The starting design is a 92-residue minibinder that sets its β-sheet and first helix against a DJ-1 family protein from Muribaculaceae. All structures and binding effects described here are computed, not measured.

Target sequence: MNTSYVFLADGFEEVEALTVVDVMRRAGMEVSTVSIADKLNVKGAHGVEVMADKLIAETDTTDAEWLIVPGGMPGATNLAACDALNDALQKHWLKQGKIASICASPAVVLAPLDIIRGQNATCYPSFKADLEKGGATYVDMRVVESGNLITSNGPSSAFVFAFAIVAASMGEDVASSVASGMLV

Starting design: MKIKKEGNKYTVIAKYKDKKGKEYTMLMTLTKKSKGKFDFKLDKLNSKGEIAYYVNSVINIDLDKIEEALKLNGYDEAAEAVKIIKKEDKKQ

Structure prediction before any mutation:
């Protein structure tokens, strides 16, 4: 099974990013956190500082399973400004790779890259217009699956977002088993 | 699909398929709050028929919005159950 990558920028949403990492690792998936900056320490939007596993400059995503784009402000804006991440996302999408994005990031990061055009997707409600401008059909659900794209709408949905990612790669029985072990 | 009504609450067992055609089961709960307004919950079930985890929950929402969202997310059987419940609710 190939490694999945969760991209972290200063201002990232702690609940969204860390929940995805935790749940995917419980499922037995290989997950690496990637700082988009030149240092491994990344400070979240609510002041939780984490040490990422890798720097983006030292990360080859060619054979990635999932590229995962958390939300948070200014986290999403900082992710969108990262050319290395934008390039990785576009290459991954063009070869029908799996992408997941939550909260502001479907609208702030994916829409400008033309990734969501023609997709059903969701995002944080205040970014609905931006999502639609990027060519997606907005779906008012916590998690939306559209081909190789999974999107979600915010921090309280982080668990169901993560379970959808696990289910897509490992199957519904694995997702159910992880959820049971987490007392969901 | 199976639809059960108990007072102001509808409980629906519906099937859905993944991209590979493998079939799974979900539990949808619709609780009437006022005219035209429902609390909505959607849970995926494990192979034993127990709740594995919830997928969605929304309070005080129109059934039309629930039906459309379910269709767009590929939950066709659950969306059909909402259509049936809309007809039943109009008789009340």
């Amino acid at each position: 099974m190939n490694t999945s990558y969760v991209f972290l920028a200063d201002g990232f949403e702690e609940v969204e990013a860390l929940t995805v990492v935790d749940v995917m690792r419980r499922a037995g998936m290989e997950v690496s956190t990637v700082s988009i900056a030149d240092k491994l320490n990344v400070k979240g939007a609510h002041g939780v500082e984490v040490m990422a596993d890798k720097l983006i400059a030292e990360t080859d995503t060619t054979d990635a399973e999932w590229l995962i784009v958390p939300g948070g402000m200014p986290g999403a804006t900082n992710l969108a400004a990262c050319d290395a991440l934008n390039d990785a996302l576009q290459k991954h999408w063009l070869k029908q790779g799996k992408i997941a994005s939550i909260c502001a990031s479907p609208a702030v990061v994916l829409a400008p890259l033309d990734i969501i055009r023609g997709q059903n997707a969701t995002c944080y409600p205040s970014f609905k217009a931006d999502l639609e401008k990027g060519g997606a059909t907005y779906v008012d659900m916590r998690v939306v699956e559209s081909g190789n794209l999974i999107t979600s709408n915010g921090p309280s949905s982080a668990f169901v977002f993560a379970f959808a990612i696990v289910a897509a790669s490992m199957g519904e029985d694995v997702a159910s088993s992880v959820a049971s072990g987490m007392l969901v | 699909m199976k639809i059960k009504k108990e007072g102001n609450k509808y409980t629906v067992i519906a099937k859905y398929k993944d991209k590979k055609g493998k079939e799974y089961t979900m539990l949808m709960t619709l609780t009437k709050k006022s005219k035209g307004k429902f609390d909505f919950k959607l849970d995926k079930l494990n192979s034993k028929g127990e709740i594995a985890y919830y997928v969605n929950s929304v309070i005080n929402i129109d059934l039309d919005k629930i039906e459309e969202a379910l269709k767009l997310n590929g939950y066709d059987e659950a969306a059909e159950a909402v259509k049936i419940i809309k007809k039943e609710d109009k008789k009340q």

The binder's fifth strand runs past target Met141 and Arg142 and reaches Val160, Phe163 and Ala179. Its first helix also rests on Met141, while side chains from several strands gather around target Glu172.

## Trial 1: Y24Q and E88D

Q: What happens when Y24Q, in the binder's third strand, is paired with E88D, in its second helix?

A: Predicted affinity decreases, and the starting design stays. Gln24 lies against target Glu172 as the tyrosine did, and position 88 has no stable partner in either form. Elsewhere, binder Tyr53 loses its hydrogen bond to Glu172, and binder Asp18 brings a like charge near that glutamate. Neither substitution can be blamed alone.

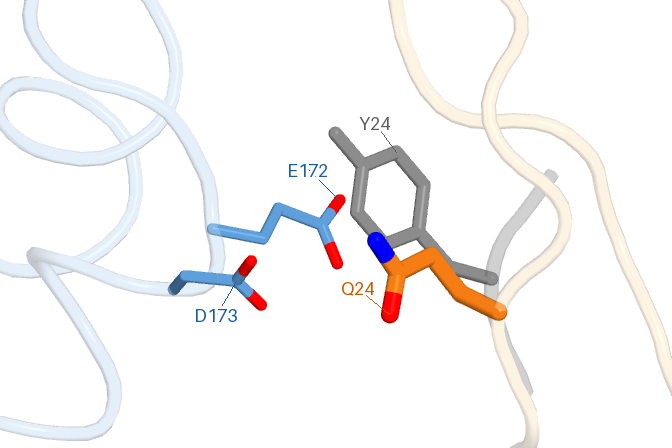
Y24Q is shown with target Glu172 and Asp173, with the old side chain gray, the new one orange and target residues blue. Dashes in these pictures mark polar contacts in a single prediction; the text counts only contacts that most of the models share.

## Trial 2: I61Q

Q: How does I61Q, a polar substitution in a binder loop, fare?

A: It scores above the starting design and is carried forward. Ile61 has no consistent contact with the target, whereas the glutamine amide hydrogen-bonds to target Asp140. Binder Phe40 also settles against target Met141, and binder Asn56 and Ser57 gain hydrogen bonds, so the benefit may arise beyond the loop.

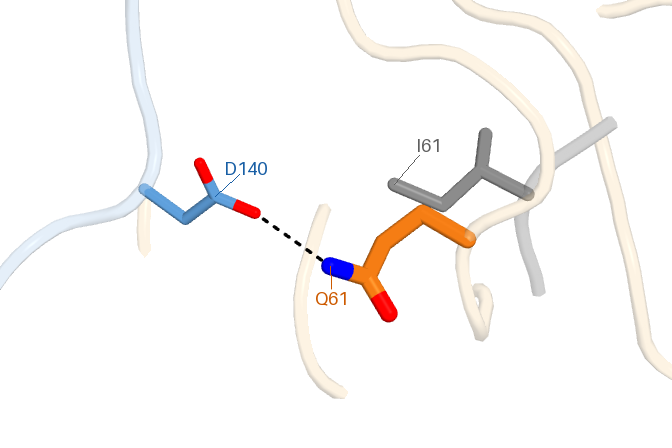
I61Q is shown with target Asp140.

## Trial 3: Y54E

Q: What does Y54E do by trading a ring for an acid in the fifth strand?

A: It is predicted to improve binding and joins the best design so far. Tyr54 hydrogen-bonds to target Arg142; Glu54 forms a salt bridge with it and still touches target Val160. Pairing opposite charges probably helps. Binder Ser57 also gains a backbone-to-backbone hydrogen bond with Arg142, although binder Lys44 loses its salt bridge to target Glu172.

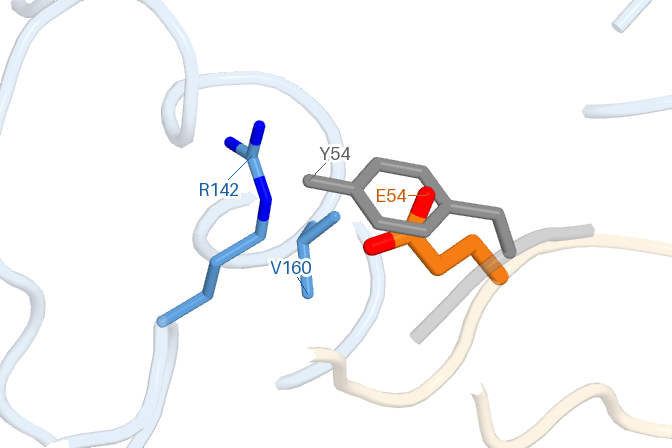
Y54E is shown with target Arg142 and Val160.

## Trial 4: K44Y

Q: What follows from K44Y in the fourth strand?

A: The variant scores below the best design so far, so lysine stays. Both side chains lean on target Glu172, but tyrosine lacks the hydrogen bond to target Ser176. A flexible, positive side chain plausibly suits this acidic helix better than a rigid ring.

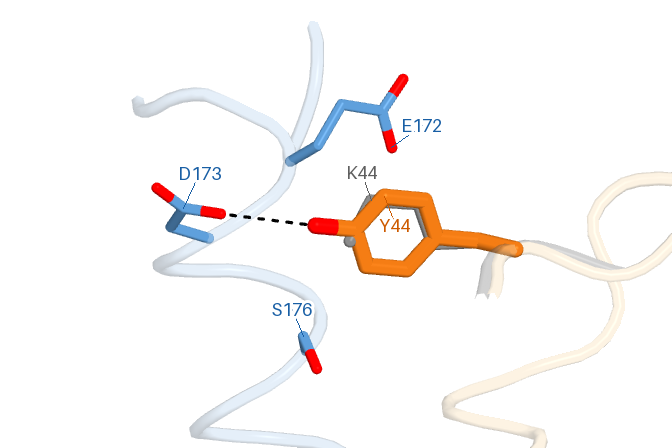
K44Y is shown with target Glu172, Asp173 and Ser176.

## Trial 5: D43Y

Q: And what of D43Y, next door on the same strand?

A: Predicted affinity decreases sharply, and Asp43 is retained. Neither residue has a lasting contact with the target. Neighbouring Lys44 loses its hydrogen bond to target Ser176, but the contacts do not explain so large a drop.

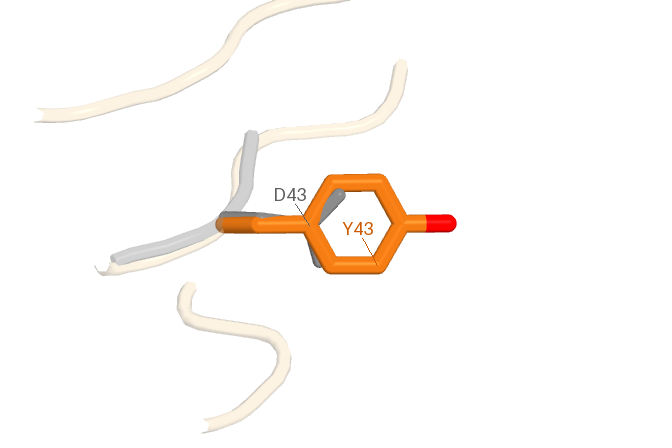
D43Y is shown with no target residue close enough to draw.

## Trial 6: E54R

Q: What happens when E54R reverses a charge on the fifth strand?

A: It is predicted to be strongly deleterious and is discarded. Arg54 still touches target Val160, but the salt bridge to target Arg142 disappears, along with binder Ser57's backbone bond to that residue. Glutamate, tyrosine and arginine rank in the order expected beside a positive charge, which suggests that electrostatics matter here.

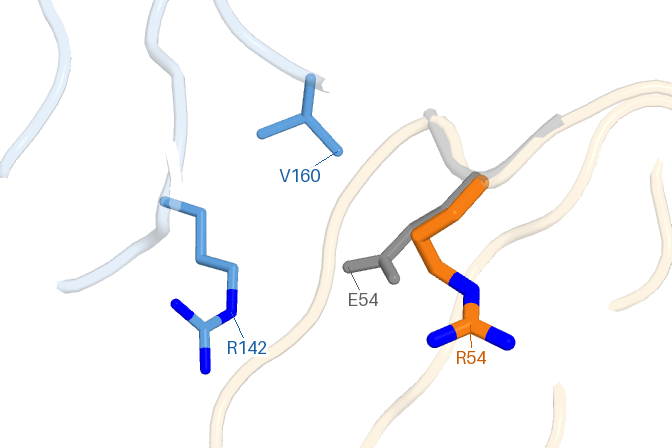
E54R is shown with target Arg142 and Val160.

## Trial 7: L72A

Q: How does the design respond to L72A in the first helix?

A: The substitution is predicted to be neutral, and leucine stays. Leu72 rests on target Asn120 and Val139 and hydrogen-bonds to Asn120 through its backbone. Alanine only grazes them, so these contacts appear to contribute little.

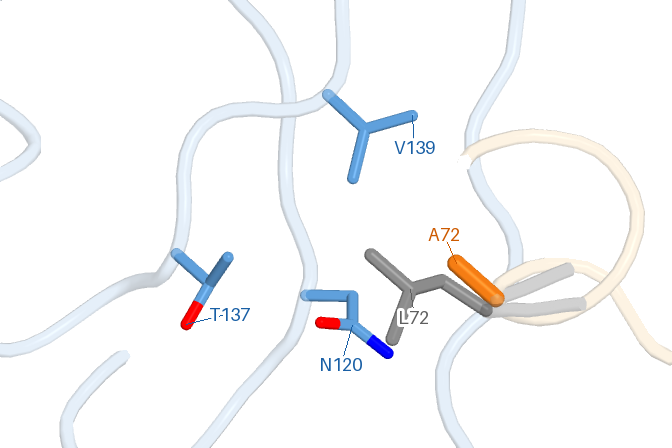
L72A is shown with target Asn120, Thr137 and Val139.

## Trial 8: A52P and Q61R

Q: What comes of combining A52P, in the fifth strand, with the loop substitution Q61R?

A: The pair scores far below the best design so far and is dropped. Beforehand, Ala52 brushes target Ser176, Ala179 and Val184, and Gln61 hydrogen-bonds to target Asp140. The variant cannot be placed reliably, so its contacts are unknown. Proline lacks a backbone amide hydrogen and may disturb the strand, but its effect cannot be separated from the arginine's.

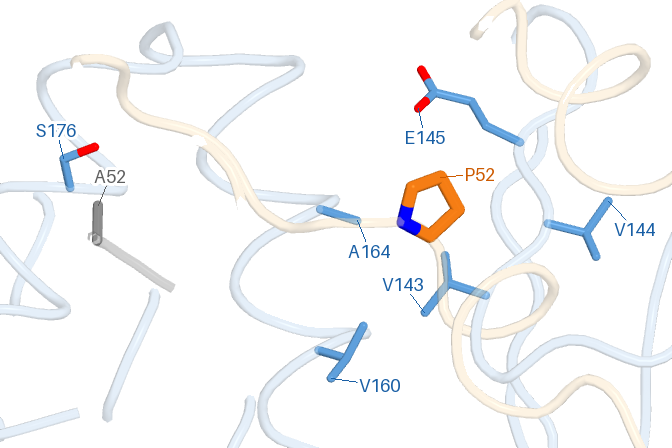
A52P is laid onto the earlier design's pose, with target residues including Val143, Val160 and Ser176.

## Trial 9: N56D

Q: What is the effect of N56D, which turns a fifth-strand amide into an acid?

A: It is predicted to impair binding, so asparagine remains. Both residues sit against target Met141 and Val143 and hydrogen-bond to the backbone of Arg142 and Val143. Farther off, binder Lys44 loses its bond to target Ser176. The local contacts leave the decrease unexplained.

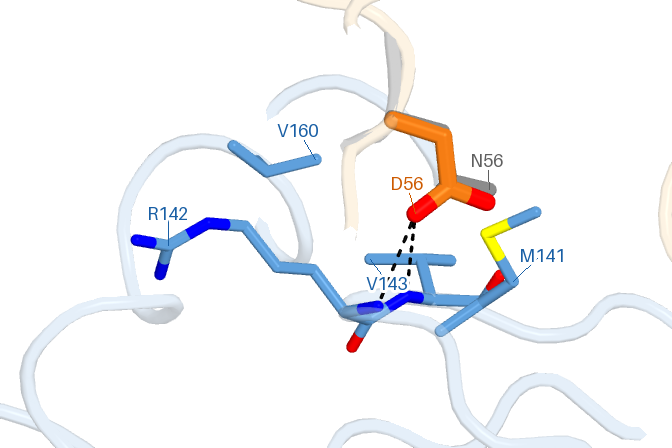
N56D is shown with target Met141, Arg142, Val143 and Val160.

## Trial 10: Y24H

Q: How does a smaller ring, Y24H, fare in the third strand?

A: Predicted affinity decreases, and tyrosine is kept. Histidine still meets target Glu172, while binder Leu70 and Leu72 lose contacts with target Met141 and Asn120, respectively. Tyrosine's larger ring may fit this site better, which would also agree with the earlier variant carrying Y24Q.

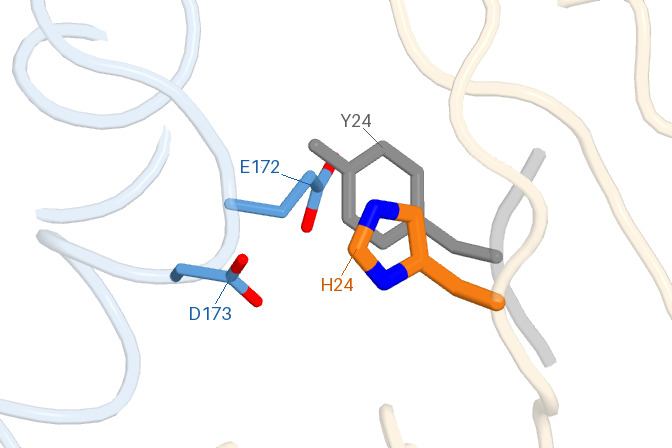
Y24H is shown with target Glu172 and Asp173.

## Trial 11: A52W

Q: What happens when A52W puts a large aromatic group on the fifth strand?

A: It is predicted to impair binding severely and is not kept. Where alanine only skims the surface, tryptophan presses on target Phe163, Glu172, Ala175, Ser176 and Ala179. The binder shifts, however: its Phe40 leaves target Met141, and its Lys44 loses contacts with Glu172 and Ser176. The bulk seems to displace a better overall fit.

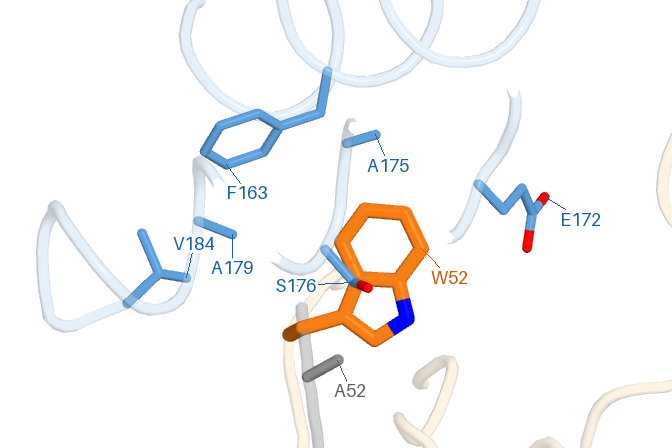
A52W is shown with target residues including Phe163, Glu172, Ser176 and Ala179.

## Trial 12: M26R and V58A

Q: What do M26R, in the third strand, and V58A, in the fifth, do together?

A: Predicted affinity increases, and both are carried forward. Met26 has no regular partner on the target, but Arg26 forms a salt bridge with Glu172. Position 58 moves its contact from target Asp140 to Met141, which binder Ile66 now touches too. Charge pairing and closer packing could each contribute, and this trial does not separate them.

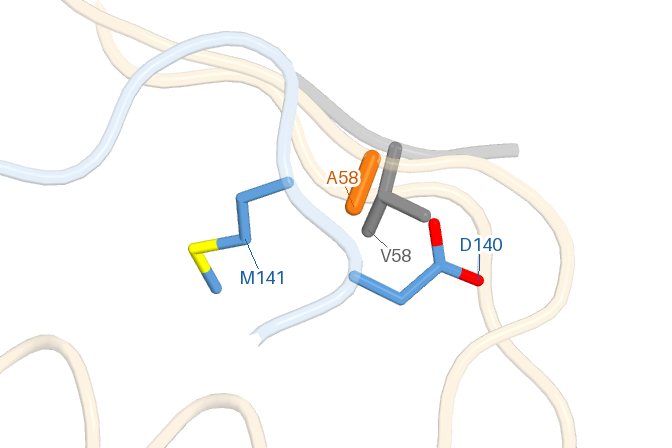
V58A is shown with target Asp140 and Met141.

## Trial 13: N56D and Q61L

Q: How does N56D behave in this background, alongside the loop substitution Q61L?

A: The pair scores about level with the best design so far and is not adopted. Asp56 keeps asparagine's contacts, while Leu61 rests against target Asp140 instead of hydrogen-bonding to its backbone. Either the leucine or the changed background could account for the absence of the earlier N56D penalty.

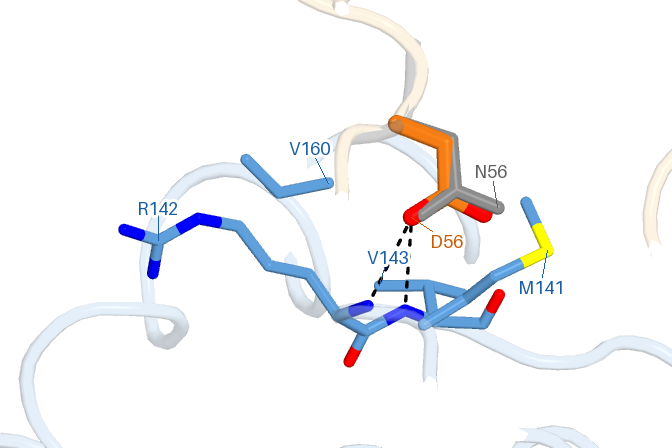
N56D is shown with target Met141, Arg142, Val143 and Val160.

## Trial 14: L72V

Q: What about a shorter branched side chain in the first helix, L72V?

A: Predicted affinity is essentially unchanged, and leucine remains. Leu72 now only grazes target Asn120, and valine sits more firmly against it. As with alanine, the result suggests a tolerant position.

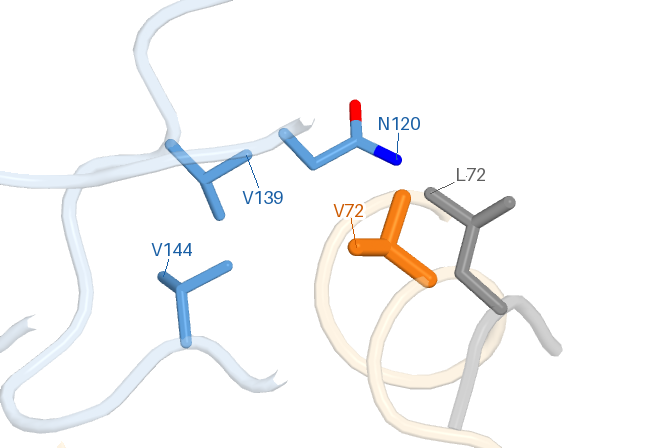
L72V is shown with target Asn120, Val139 and Val144.

## Trial 15: Q61I

Q: What happens when Q61I restores the original loop residue?

A: The reversal is predicted to be neutral, so glutamine stays. Its hydrogen bond to the backbone of target Asp140 gives way to light contact with Asp140 and Met141. Glutamine's earlier advantage therefore seems to depend on the surrounding design.

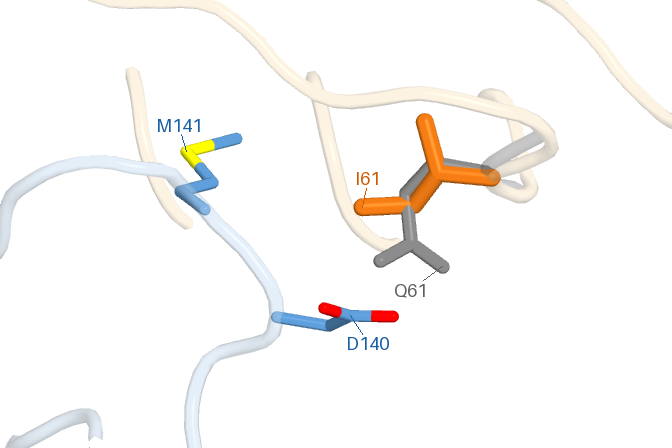
Q61I is shown with target Asp140 and Met141.

## The resulting design

The overall best comes from trial 12. It carries M26R, Y54E, V58A and I61Q, scores far above the start, and has a confidently predicted interface.

Final design: MKIKKEGNKYTVIAKYKDKKGKEYTRLMTLTKKSKGKFDFKLDKLNSKGEIAYEVNSAINQDLDKIEEALKLNGYDEAAEAVKIIKKEDKKQ

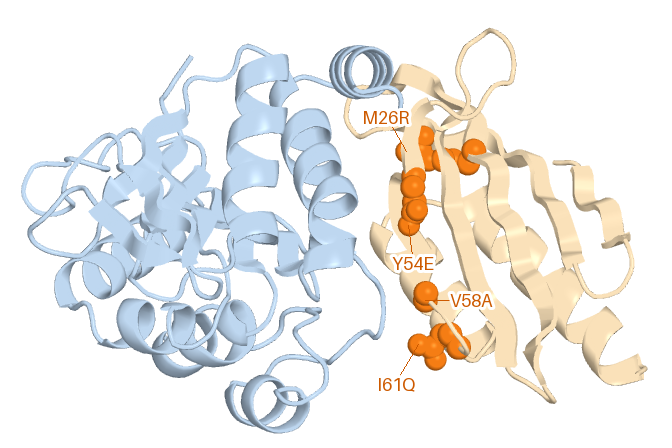
The final complex is shown with the target pale blue, the binder pale orange and side chains that differ from the start as orange spheres.

The predictions favor a binder strand that hydrogen-bonds along target Arg142 and Val143 through Asn56 and Ser57, with an acid at binder position 54 facing the arginine. Nonpolar binder residues Phe40, Ala58, Ile66 and Ala69 surround target Met141, and binder Tyr53 covers target Phe163 and Ala179. Opposite target Glu172 and Asp173, the favored design offers tyrosine at 24 and positive side chains at 22, 26 and 44.

Position 72 tolerates smaller nonpolar residues, and glutamine at 61 appears dispensable in the final background. The predictions argue against a positive charge at 54, bulk at 52, tyrosine at 43 or 44, histidine at 24, N56D on its own, and the pairing of A52P with Q61R.